# Designing an antibody against Bacillus subtilis YrkP

The target is the response regulatory domain of YrkP from Bacillus subtilis.

Target sequence: RILVVEDDEDIGDLLEESLTRAGYEVLRAKDGKRALQLVNDSLDLVILDIMMPGISGIETCQHIRKSSNVPILFLTARSSTLDKTEGLLAGGDDYMTKPFSEEELHARVIAQL

Starting antibody Fv, numbered sequentially along each chain: VH: DVQLKQSGPGLVQPSQSLSITCTVSGFALSRYGFHWVRQSPGKGLEWLGVIRSKGSTTYNAAFISRLTISKDNSKSQVFFKMNSLQANDTGIYYCGRALGVWAIGYWGQGTSVTVSS VL: DIQMTQTTSSLSASLGDRVTISCRASQDLLFLVNWYQQKPDGTVKLLIYYTDDLASGVPSRFSGSGSGTDYSLTISNLEQEDIATYFCQQVYGTEVTFGGGTKLEIK

Predicted starting complex, target first:
């Protein structure tokens, strides 16, 4: 079961469609608040956008780590090396730069599972 | 159905230890974190600590020297032990199952504890 | 520690009234505030989590709101079974803290 946390409906739909075709069960959260509500030990991976309105993906990761060590794959903008460093220091496991290919998505998901 | 049933002594002598067992049913204990909270006349509700689904713990700093939270997944039991009780430890002690990040979605019935002078 | 203050310790209202219970934090909590109901027999249950989301099985007459340091619980159309003490909780910090509670009585 994979939780996809992304405020952009088009990117969220793309992720869900691609992961569902690959045979994963997908849950959606449109923001960090909903993500924090859905965290439990039934999750195998969280895909988490760093840039979200309200609570950021980095801060969301920090709160997730209060209760869970579930693997976290960040989505990040290509130009933000600082966000990649802060995400891994906040307890994230890997990152993927937008835009991304379906091949890259699946390879990173497999690596975390 | 989710159930949290608490046991433990109602009356405790000063300086003795308090032990409470929270026995759960309707779900796998290994899948959820558990919190302990007490209610006292002087301080209201106080969070005492949490044991995560994987077994790690975080305690309220004021209690860390005398509090141990543990569990046995195979018995569906969460254990609470607090040492060196005094009169101001009198109150009602609750276990609670986590919901999301540290909301408490289900509560035990409470265990009333009196520390006699 | 993050302090949670419920200034009103006791509140009386009539059946059918709309009641608002306030909770103030010593710092910005983003939205990480929950509300609990404690019945006179000691039974506790979650009403609202993360500011404004209803817990499973909670009547829609309960609602939550707030941001930053100020949060509130609203009960519309007050019913007899709503006699209870209501507590706010913050889960933003590394430790959990609760408000002092607001006891609701029916006139």
């Amino acid at each position: 079961r994979i939780l996809v946390v992304e405020d952009d409906e088009d990117i969220g739909d793309l992720l869900e469609e691609s992961l569902t075709r690959a045979g994963y069960e997908v849950l959606r959260a449109k923001d960090g608040k909903r993500a924090l509500q859905l965290v439990n030990d039934s999750l195998d991976l969280v895909i988490l956008d760093i840039m979200m309105p309200g609570i950021s993906g980095i801060e969301t990761c920090q709160h997730i780590r209060k209760s869970s060590n579930v693997p976290i794959l960040f989505l990040t903008a290509r130009s933000s090396t600082l966000d990649k460093t802060e995400g891994l220091l906040a307890g994230g496991d890997d990152y993927m730069t937008k835009p991304f290919s379906e091949e890259e998505l699946h390879a990173r998901v497999i690596a975390q599972l | 159905d989710v159930q949290l049933k608490q046991s433990g002594p109602g009356l405790v002598q000063p300086s003795q230890s308090l032990s409470i067992t929270c026995t759960v049913s309707g779900f796998a204990l290994s899948r959820y974190g558990f919190h302990w909270v007490r209610q006292s006349p002087g301080k209201g509700l106080e969070w005492l600590g949490v044991i995560r689904s994987k077994g790690s713990t975080t305690y309220n700093a004021a209690f860390i020297s005398r509090l141990t939270i543990s569990k046995d997944n195979s018995k569906s039991q969460v254990f609470f032990k607090m040492n060196s009780l005094q009169a101001n430890d009198t109150g009602i002690y609750y276990c609670g199952r986590a919901l999301g990040v540290w909301a408490i979605g289900y509560w035990g019935q409470g265990t009333s504890v009196t520390v006699s002078s | 520690d993050i302090q949670m203050t419920q200034t009103t310790s006791s509140l009386s209202a009539s059946l059918g009234d709309r009641v608002t219970i306030s909770c103030r934090a010593s710092q910005d909590l983003l939205f990480l505030v929950n509300w609990y109901q404690q019945k006179p027999d000691g039974t506790v249950k979650l009403l609202i989590y993360y500011t404004d989301d209803l817990a499973s099985g909670v009547p829609s007459r309960f609602s939550g709101s707030g941001s930053g340091t100020d949060y509130s619980l609203t009960i519309s159309n007050l019913e007899q079974e709503d006699i209870a003490t209501y507590f706010c909780q913050q889960v933003y910090g590394t430790e959990v803290t609760f408000g002092g509670g607001t006891k609701l009585e029916i006139k």

All structures and binding outcomes here are computed, not measured.

## 1. Heavy-chain Gly100Pro and light-chain Leu32Val

Heavy-chain Gly100, in CDR-H3, grazes target Leu36, Gln37, Val39 and Ser67. Light-chain Leu32, in CDR-L1, rests against target His63.

Introduced into the starting design, Gly100Pro and Leu32Val produce a large predicted loss in binding. No reliable pose emerges. Proline may constrain the loop, or valine may fall short of His63. The starting sequence remains our working design.

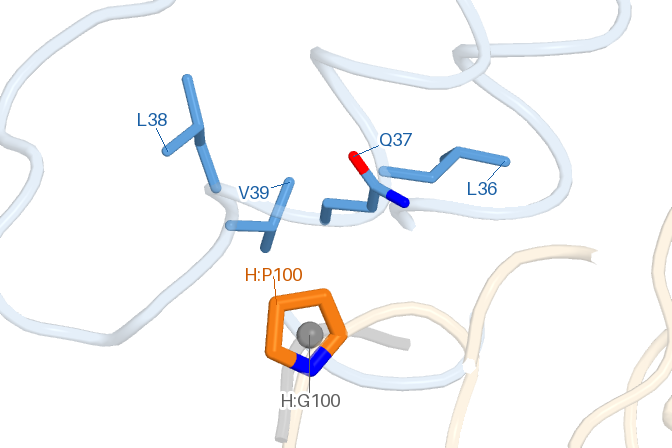
Heavy-chain Gly100Pro on the earlier pose near target Leu36 to Val39, with the old side chain gray, the new orange and target residues blue. Here and below, any dashes link polar atoms that lie close in one sampled model; the discussion ignores those that don't recur across predictions.

## 2. Light-chain Leu32Ser and Tyr49Leu

Light-chain Leu32 contacts target His63, while framework residue Tyr49 lies against target Gln37.

The model suggests that Leu32Ser with Tyr49Leu leaves affinity far lower than before. The mutant's placement is uncertain, and we discard it. Small, polar serine plausibly sacrifices leucine's nonpolar contact, though Tyr49Leu could also contribute.

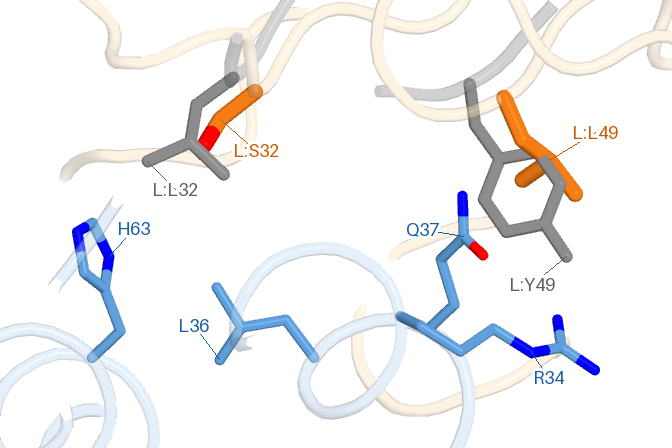
Light-chain Tyr49Leu and Leu32Ser with target Arg34, Leu36, Gln37 and His63.

## 3. Heavy-chain Arg52Asn and Gly100Ser

Heavy-chain Arg52, in CDR-H2, lies along target Lys66 and Ser67 and hydrogen-bonds to the Lys66 backbone. Gly100 skims the target around Leu36.

Arg52Asn and Gly100Ser render the binder much less sticky in the prediction, so neither is kept. Without a dependable pose, we can only infer that asparagine lacks arginine's reach, or that position 100 has little room for a side chain.

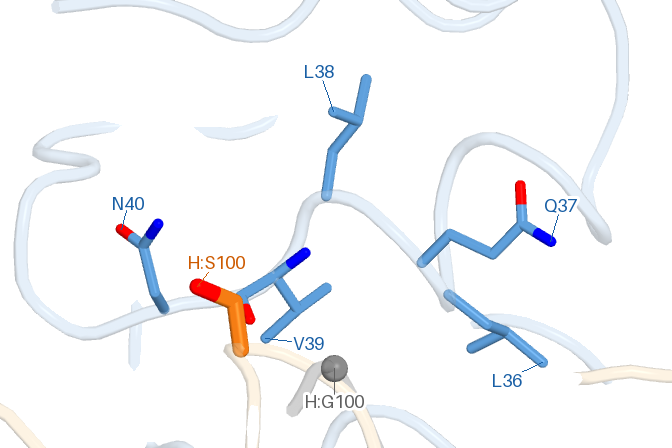
Heavy-chain Gly100Ser on the earlier pose beside target Leu36 to Asn40.

## 4. Heavy-chain Ser30Leu and Trp102Gln

Heavy-chain Ser30, in CDR-H1, only brushes target Asp41. Trp102, in CDR-H3, leans on target Lys66.

The Ser30Leu and Trp102Gln mutant shows far poorer predicted binding and is dropped. Its docking is unresolved. Glutamine may be a poor substitute for a broad ring against lysine's hydrocarbon stem, but the two edits cannot be separated.

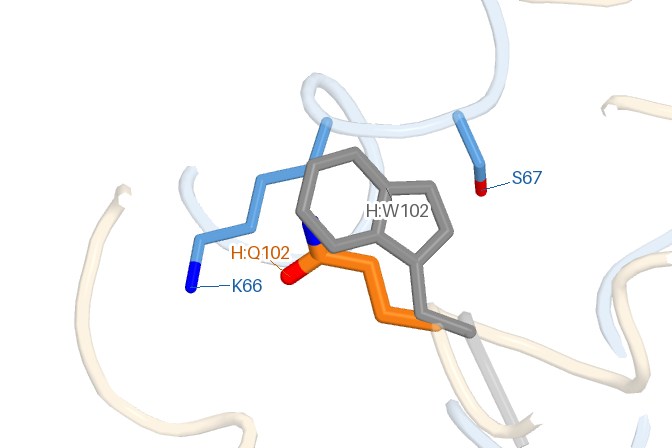
Heavy-chain Trp102Gln beside target Lys66 and Ser67.

## 5. Heavy-chain Val101Gln and light-chain Phe31Tyr

Heavy-chain Val101, in CDR-H3, nestles among target Leu36, His63 and Lys66 and makes a backbone-to-backbone hydrogen bond with Leu36. Light-chain Phe31, in CDR-L1, touches target Lys33, Leu36 and Ile55.

Think of Val101Gln plus Phe31Tyr as a steep downgrade to predicted binding, with no trustworthy pose. Both edits bring polar groups to largely nonpolar contacts, which may cost more in lost hydration than it returns. The working design stands.

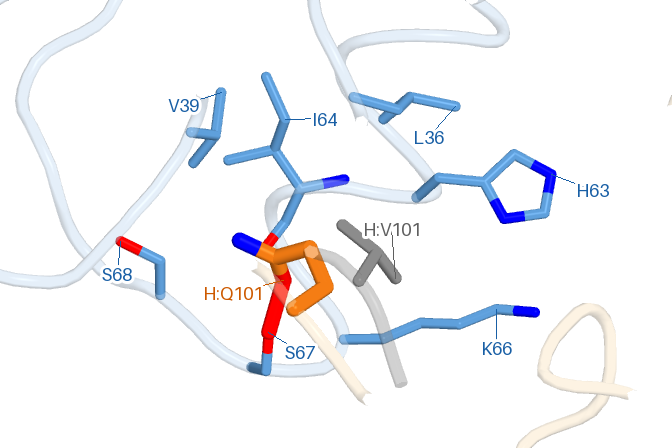
Heavy-chain Val101Gln among target Leu36, Val39, His63 and Lys66.

## 6. Light-chain Leu30Lys and Tyr49Ile

Light-chain Leu30, in CDR-L1, sits against target Ile55, and Tyr49 against target Gln37.

Our model estimates that Leu30Lys and Tyr49Ile boost binding. Lys30 keeps the Ile55 contact and adds a salt bridge to target Glu59, while Ile49 still meets Gln37. Lysine probably suits this spot because its stem covers a nonpolar neighbor while its tip reaches an acid, though neither edit is tested alone.

Elsewhere, heavy-chain Val101 gains target Val39, heavy-chain Trp102 hydrogen-bonds to target Ser67, and light-chain Leu32 gains target Leu36. Light-chain Phe31 releases target Leu36 and Ile55, and light-chain Asp53 loses its hydrogen bond to Gln37. This mutant becomes the working design.

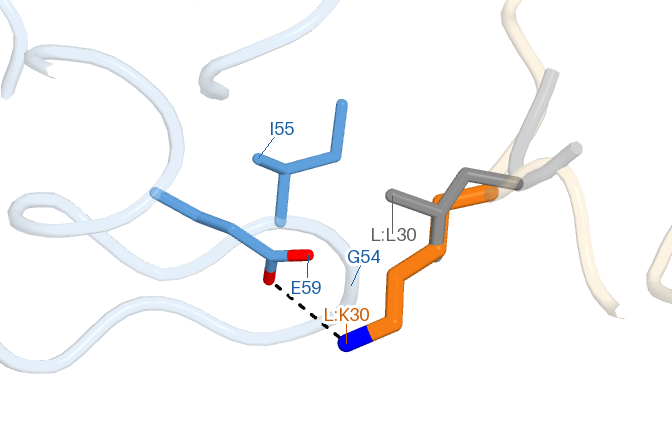
Light-chain Leu30Lys with target Gly54, Ile55 and Glu59.

## 7. Heavy-chain Lys54Asp and Ser56Lys

Both positions lie in CDR-H2. Heavy-chain Lys54, initially salt-bridged to target Asp41, now hardly reaches it, and Ser56 has no lasting target contact.

Introduced into the working design, Lys54Asp and Ser56Lys produce a predicted gain in binding. Asp54 hydrogen-bonds to target Asn69, while Lys56 stays uninvolved. Heavy-chain Arg52 trades its hydrogen bond to the target's Lys66 backbone for one to the Arg65 backbone, touches Ser68 and also bonds to Asn69. Heavy-chain Trp102 loses its bond to target Ser67.

The gain plausibly comes from this polar network around Asn69, although Lys56 could help indirectly. Both edits carry forward.

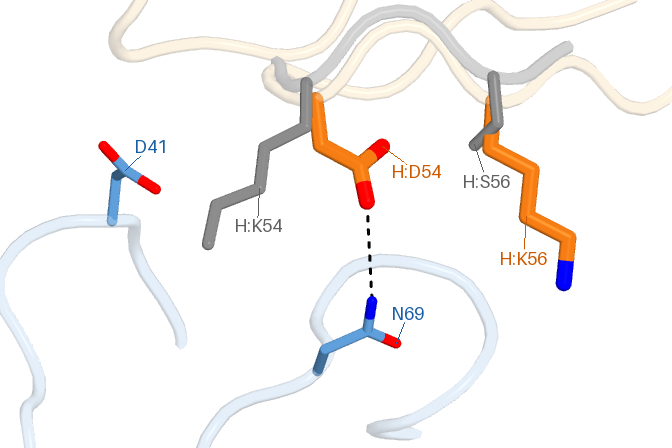
Heavy-chain Lys54Asp and Ser56Lys with target Asp41 and Asn69.

## 8. Heavy-chain Val101Ala and light-chain Leu32Ile

Heavy-chain Val101 now contacts target Leu36, Val39, His63 and Lys66. Light-chain Leu32 meets target Leu36, Ile55 and His63.

The model suggests that Val101Ala with Leu32Ile leaves affinity much lower, and it settles on no binding mode. Alanine may leave a gap, and isoleucine branches closer to the backbone than leucine, so shape may matter as much as hydrophobicity. We keep neither.

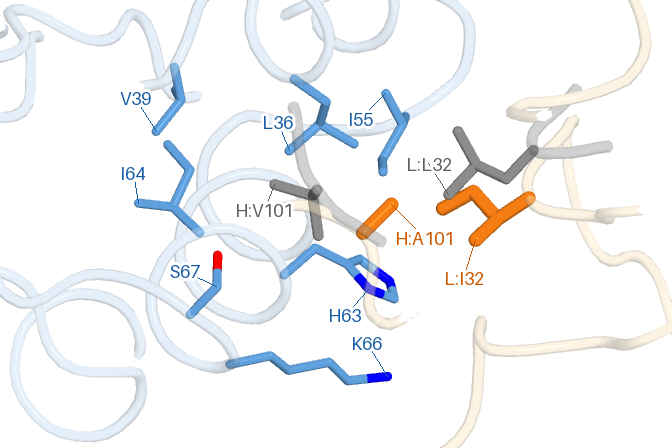
Heavy-chain Val101Ala and light-chain Leu32Ile near target Leu36, Val39, Ile55 and His63.

## 9. Heavy-chain Arg52Val and light-chain Leu32Phe

Heavy-chain Arg52 hydrogen-bonds to the target's Arg65 backbone and Asn69, and lies along Ser67 and Ser68. Light-chain Leu32 touches target Leu36, Ile55 and His63.

Arg52Val and Leu32Phe render the binder less sticky in the model, and we set them aside. Phe32 keeps leucine's partners, but Val52 retains only Ser67. Heavy-chain Ser53 loses its hydrogen bond to target Asp41, and heavy-chain Val101 lets go of target Leu36.

Heavy-chain Trp102 gains a bond to the target's Lys66 backbone, and light-chain Phe31 regains target Leu36 and Ile55. These apparently cannot offset the losses, including hydrogen bonds that valine's side chain cannot make.

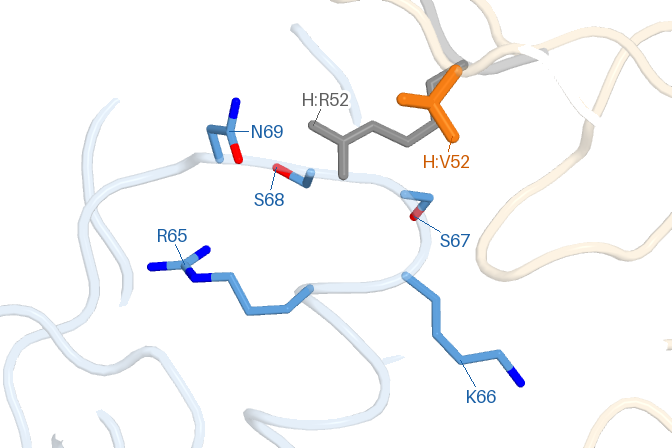
Heavy-chain Arg52Val beside target Arg65 to Asn69.

## 10. Light-chain Ile49Glu and Gly93Asp

Light-chain Ile49 rests on target Gln37. Gly93, in CDR-L3, hydrogen-bonds through its backbone to target Lys66.

The Ile49Glu and Gly93Asp mutant shows much poorer computed binding, lacks a credible pose and is discarded. An acid near lysine looks attractive, but the existing bond uses the backbone, whose shape may depend on glycine. Partly burying Glu49 could also be costly.

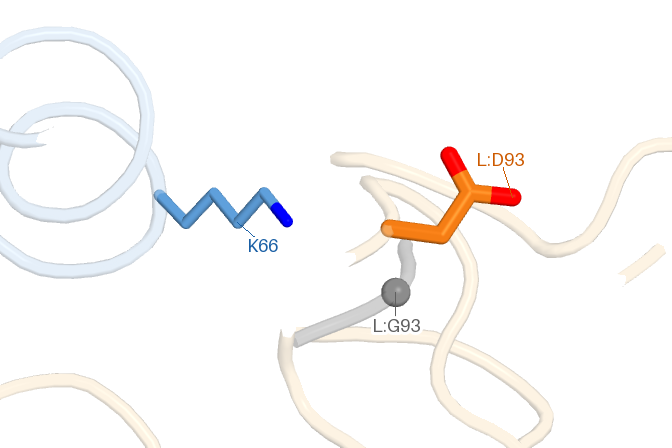
Light-chain Gly93Asp beside target Lys66.

## 11. Heavy-chain Gly100Asn and light-chain Asp53Phe

Heavy-chain Gly100 passes lightly over target Leu36, Gln37, Val39 and Ser67. Light-chain Asp53, in CDR-L2, now only grazes Gln37.

Think of Gly100Asn plus Asp53Phe as a major downgrade to expected binding, so the working design stays. The mutant cannot be placed reliably. Proline, serine and asparagine at position 100 all accompany large losses, suggesting a need for glycine's size or flexibility, although each comes with another edit.

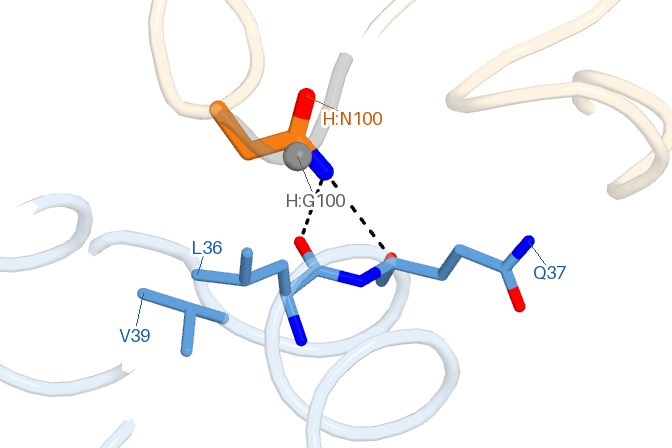
Heavy-chain Gly100Asn near target Leu36, Gln37 and Val39.

## 12. Heavy-chain Arg31Glu and light-chain Tyr50Ser

Heavy-chain Arg31, in CDR-H1, forms a salt bridge with target Asp41. Light-chain Tyr50, in CDR-L2, covers target Lys33, Leu36 and Gln37, with its backbone hydrogen-bonded to Lys33.

Our model estimates that Arg31Glu and Tyr50Ser leave binding about the same. Glu31 scarcely touches Asp41. Ser50 loses Leu36 but keeps the Lys33 contacts and hydrogen-bonds to Gln37, while light-chain Leu32 picks up Lys33. Either the gains balance the losses or the lost contacts matter little. Neither edit is adopted.

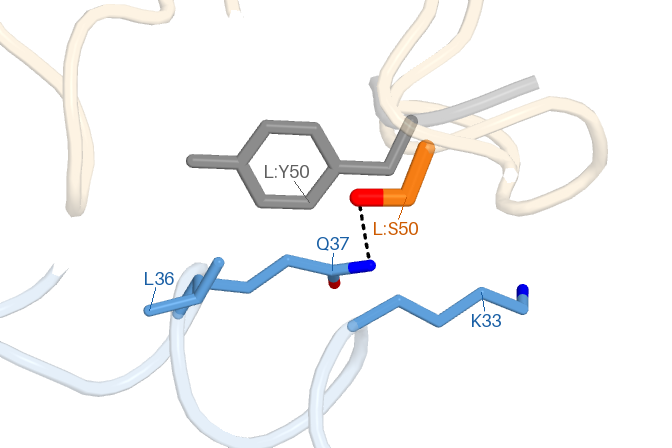
Light-chain Tyr50Ser with target Lys33, Leu36 and Gln37.

## 13. Heavy-chain Arg31Asn and Arg52Asp

Heavy-chain Arg31 pairs with target Asp41, and Arg52 reaches target Arg65, Ser67, Ser68 and Asn69.

Introduced together, Arg31Asn and Arg52Asp produce a large predicted loss in binding and are rejected. Asn31 hardly meets Asp41, and Asp52 keeps only Ser67. Heavy-chain Val101 loses target Val39, and light-chain Leu32 loses target Leu36 and Ile55, although light-chain Phe31 regains Ile55. Since the previous mutant tolerates losing Arg31, the missing reach and hydrogen bonds of Arg52 are the likelier cause.

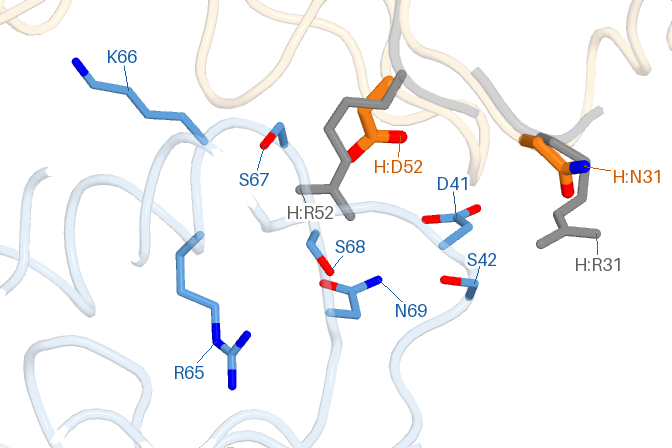
Heavy-chain Arg52Asp and Arg31Asn with target Asp41, Ser42 and Arg65 to Asn69.

## 14. Light-chain Tyr50Phe and Tyr92Leu

Light-chain Tyr50 spans target Lys33, Leu36 and Gln37. Tyr92, in CDR-L3, lies against target His63 and hydrogen-bonds to Glu59 and, through its backbone, Lys66.

The model suggests that Tyr50Phe with Tyr92Leu leaves affinity far lower, with no convincing pose. Position 50 tolerates serine in another pairing, so suspicion falls on Leu92, which offers neither a ring for His63 nor a hydroxyl for Glu59. Still, Phe50 also lacks the hydroxyl that tyrosine and serine share. We keep both tyrosines.

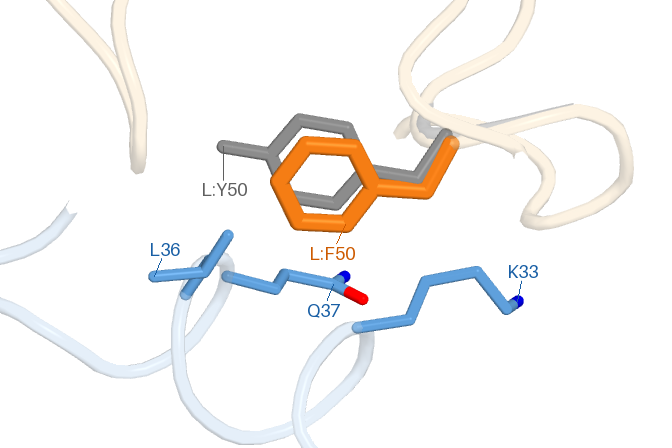
Light-chain Tyr50Phe on the earlier pose beside target Lys33, Leu36 and Gln37.

## 15. Heavy-chain Arg52Tyr and light-chain Leu32Ala

Heavy-chain Arg52 bonds to the target's Arg65 backbone and Asn69. Light-chain Leu32 sits against target Leu36, Ile55 and His63.

Arg52Tyr and Leu32Ala render the binder far less sticky in the prediction, and its position is uncertain. A rigid tyrosine probably cannot reproduce arginine's bonds, and alanine would cover less nonpolar surface. The working design is unchanged.

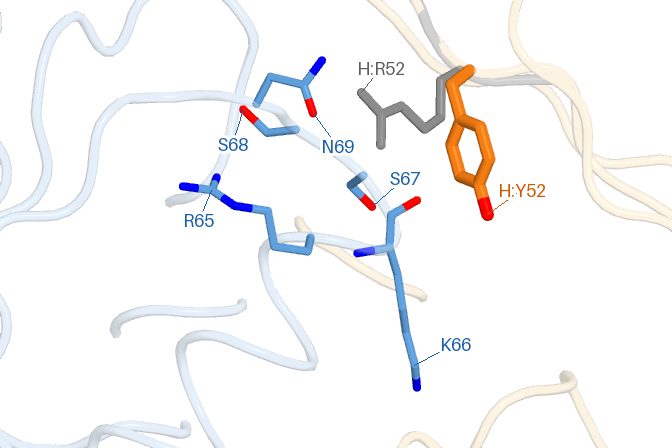
Heavy-chain Arg52Tyr on the earlier pose beside target Arg65 to Asn69.

## The resulting design

The best design is mutant 7, carrying light-chain Leu30Lys and Tyr49Ile and heavy-chain Lys54Asp and Ser56Lys. Its predicted binding is far better than the starting design's, with moderate confidence in the interface.

Final sequence: VH: DVQLKQSGPGLVQPSQSLSITCTVSGFALSRYGFHWVRQSPGKGLEWLGVIRSDGKTTYNAAFISRLTISKDNSKSQVFFKMNSLQANDTGIYYCGRALGVWAIGYWGQGTSVTVSS VL: DIQMTQTTSSLSASLGDRVTISCRASQDLKFLVNWYQQKPDGTVKLLIIYTDDLASGVPSRFSGSGSGTDYSLTISNLEQEDIATYFCQQVYGTEVTFGGGTKLEIK

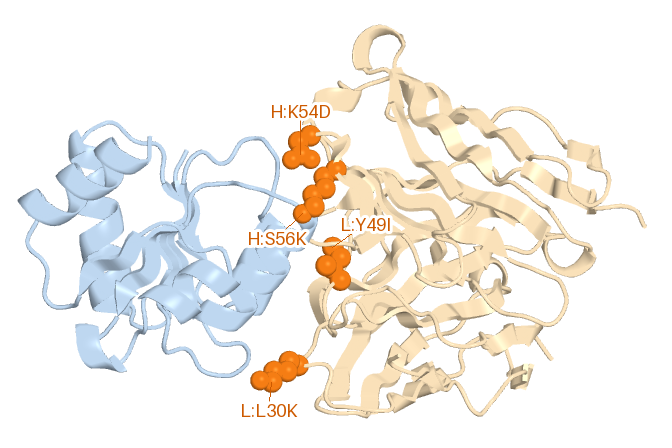
The final complex, with the target pale blue, the binder pale orange and the changed side chains as orange spheres.

## What this target wants

Because every mutant pairs two edits, these preferences are inferences. At the center, the predictions favor well-fitted nonpolar side chains: heavy-chain Val101 and light-chain Leu32 against target Leu36 and His63. Target Lys66 is held by heavy-chain Trp102 and the backbone of light-chain Val91, Tyr92 and Gly93.

Around that center, they favor polar groups that reach specific partners. Light-chain Lys30 and Tyr92 engage target Glu59, heavy-chain Arg52 and Asp54 engage target Asn69, and light-chain Asp52 pairs with target Lys33. Light-chain Ile49 suits target Gln37, while heavy-chain 31 and light-chain 50 appear to allow some variation.

The predictions argue against replacing heavy-chain Arg52, adding side chains at heavy-chain Gly100 or light-chain Gly93, removing the rings of heavy-chain Trp102 or light-chain Tyr92, and making heavy-chain Val101 or light-chain Leu32 smaller, more polar or differently shaped.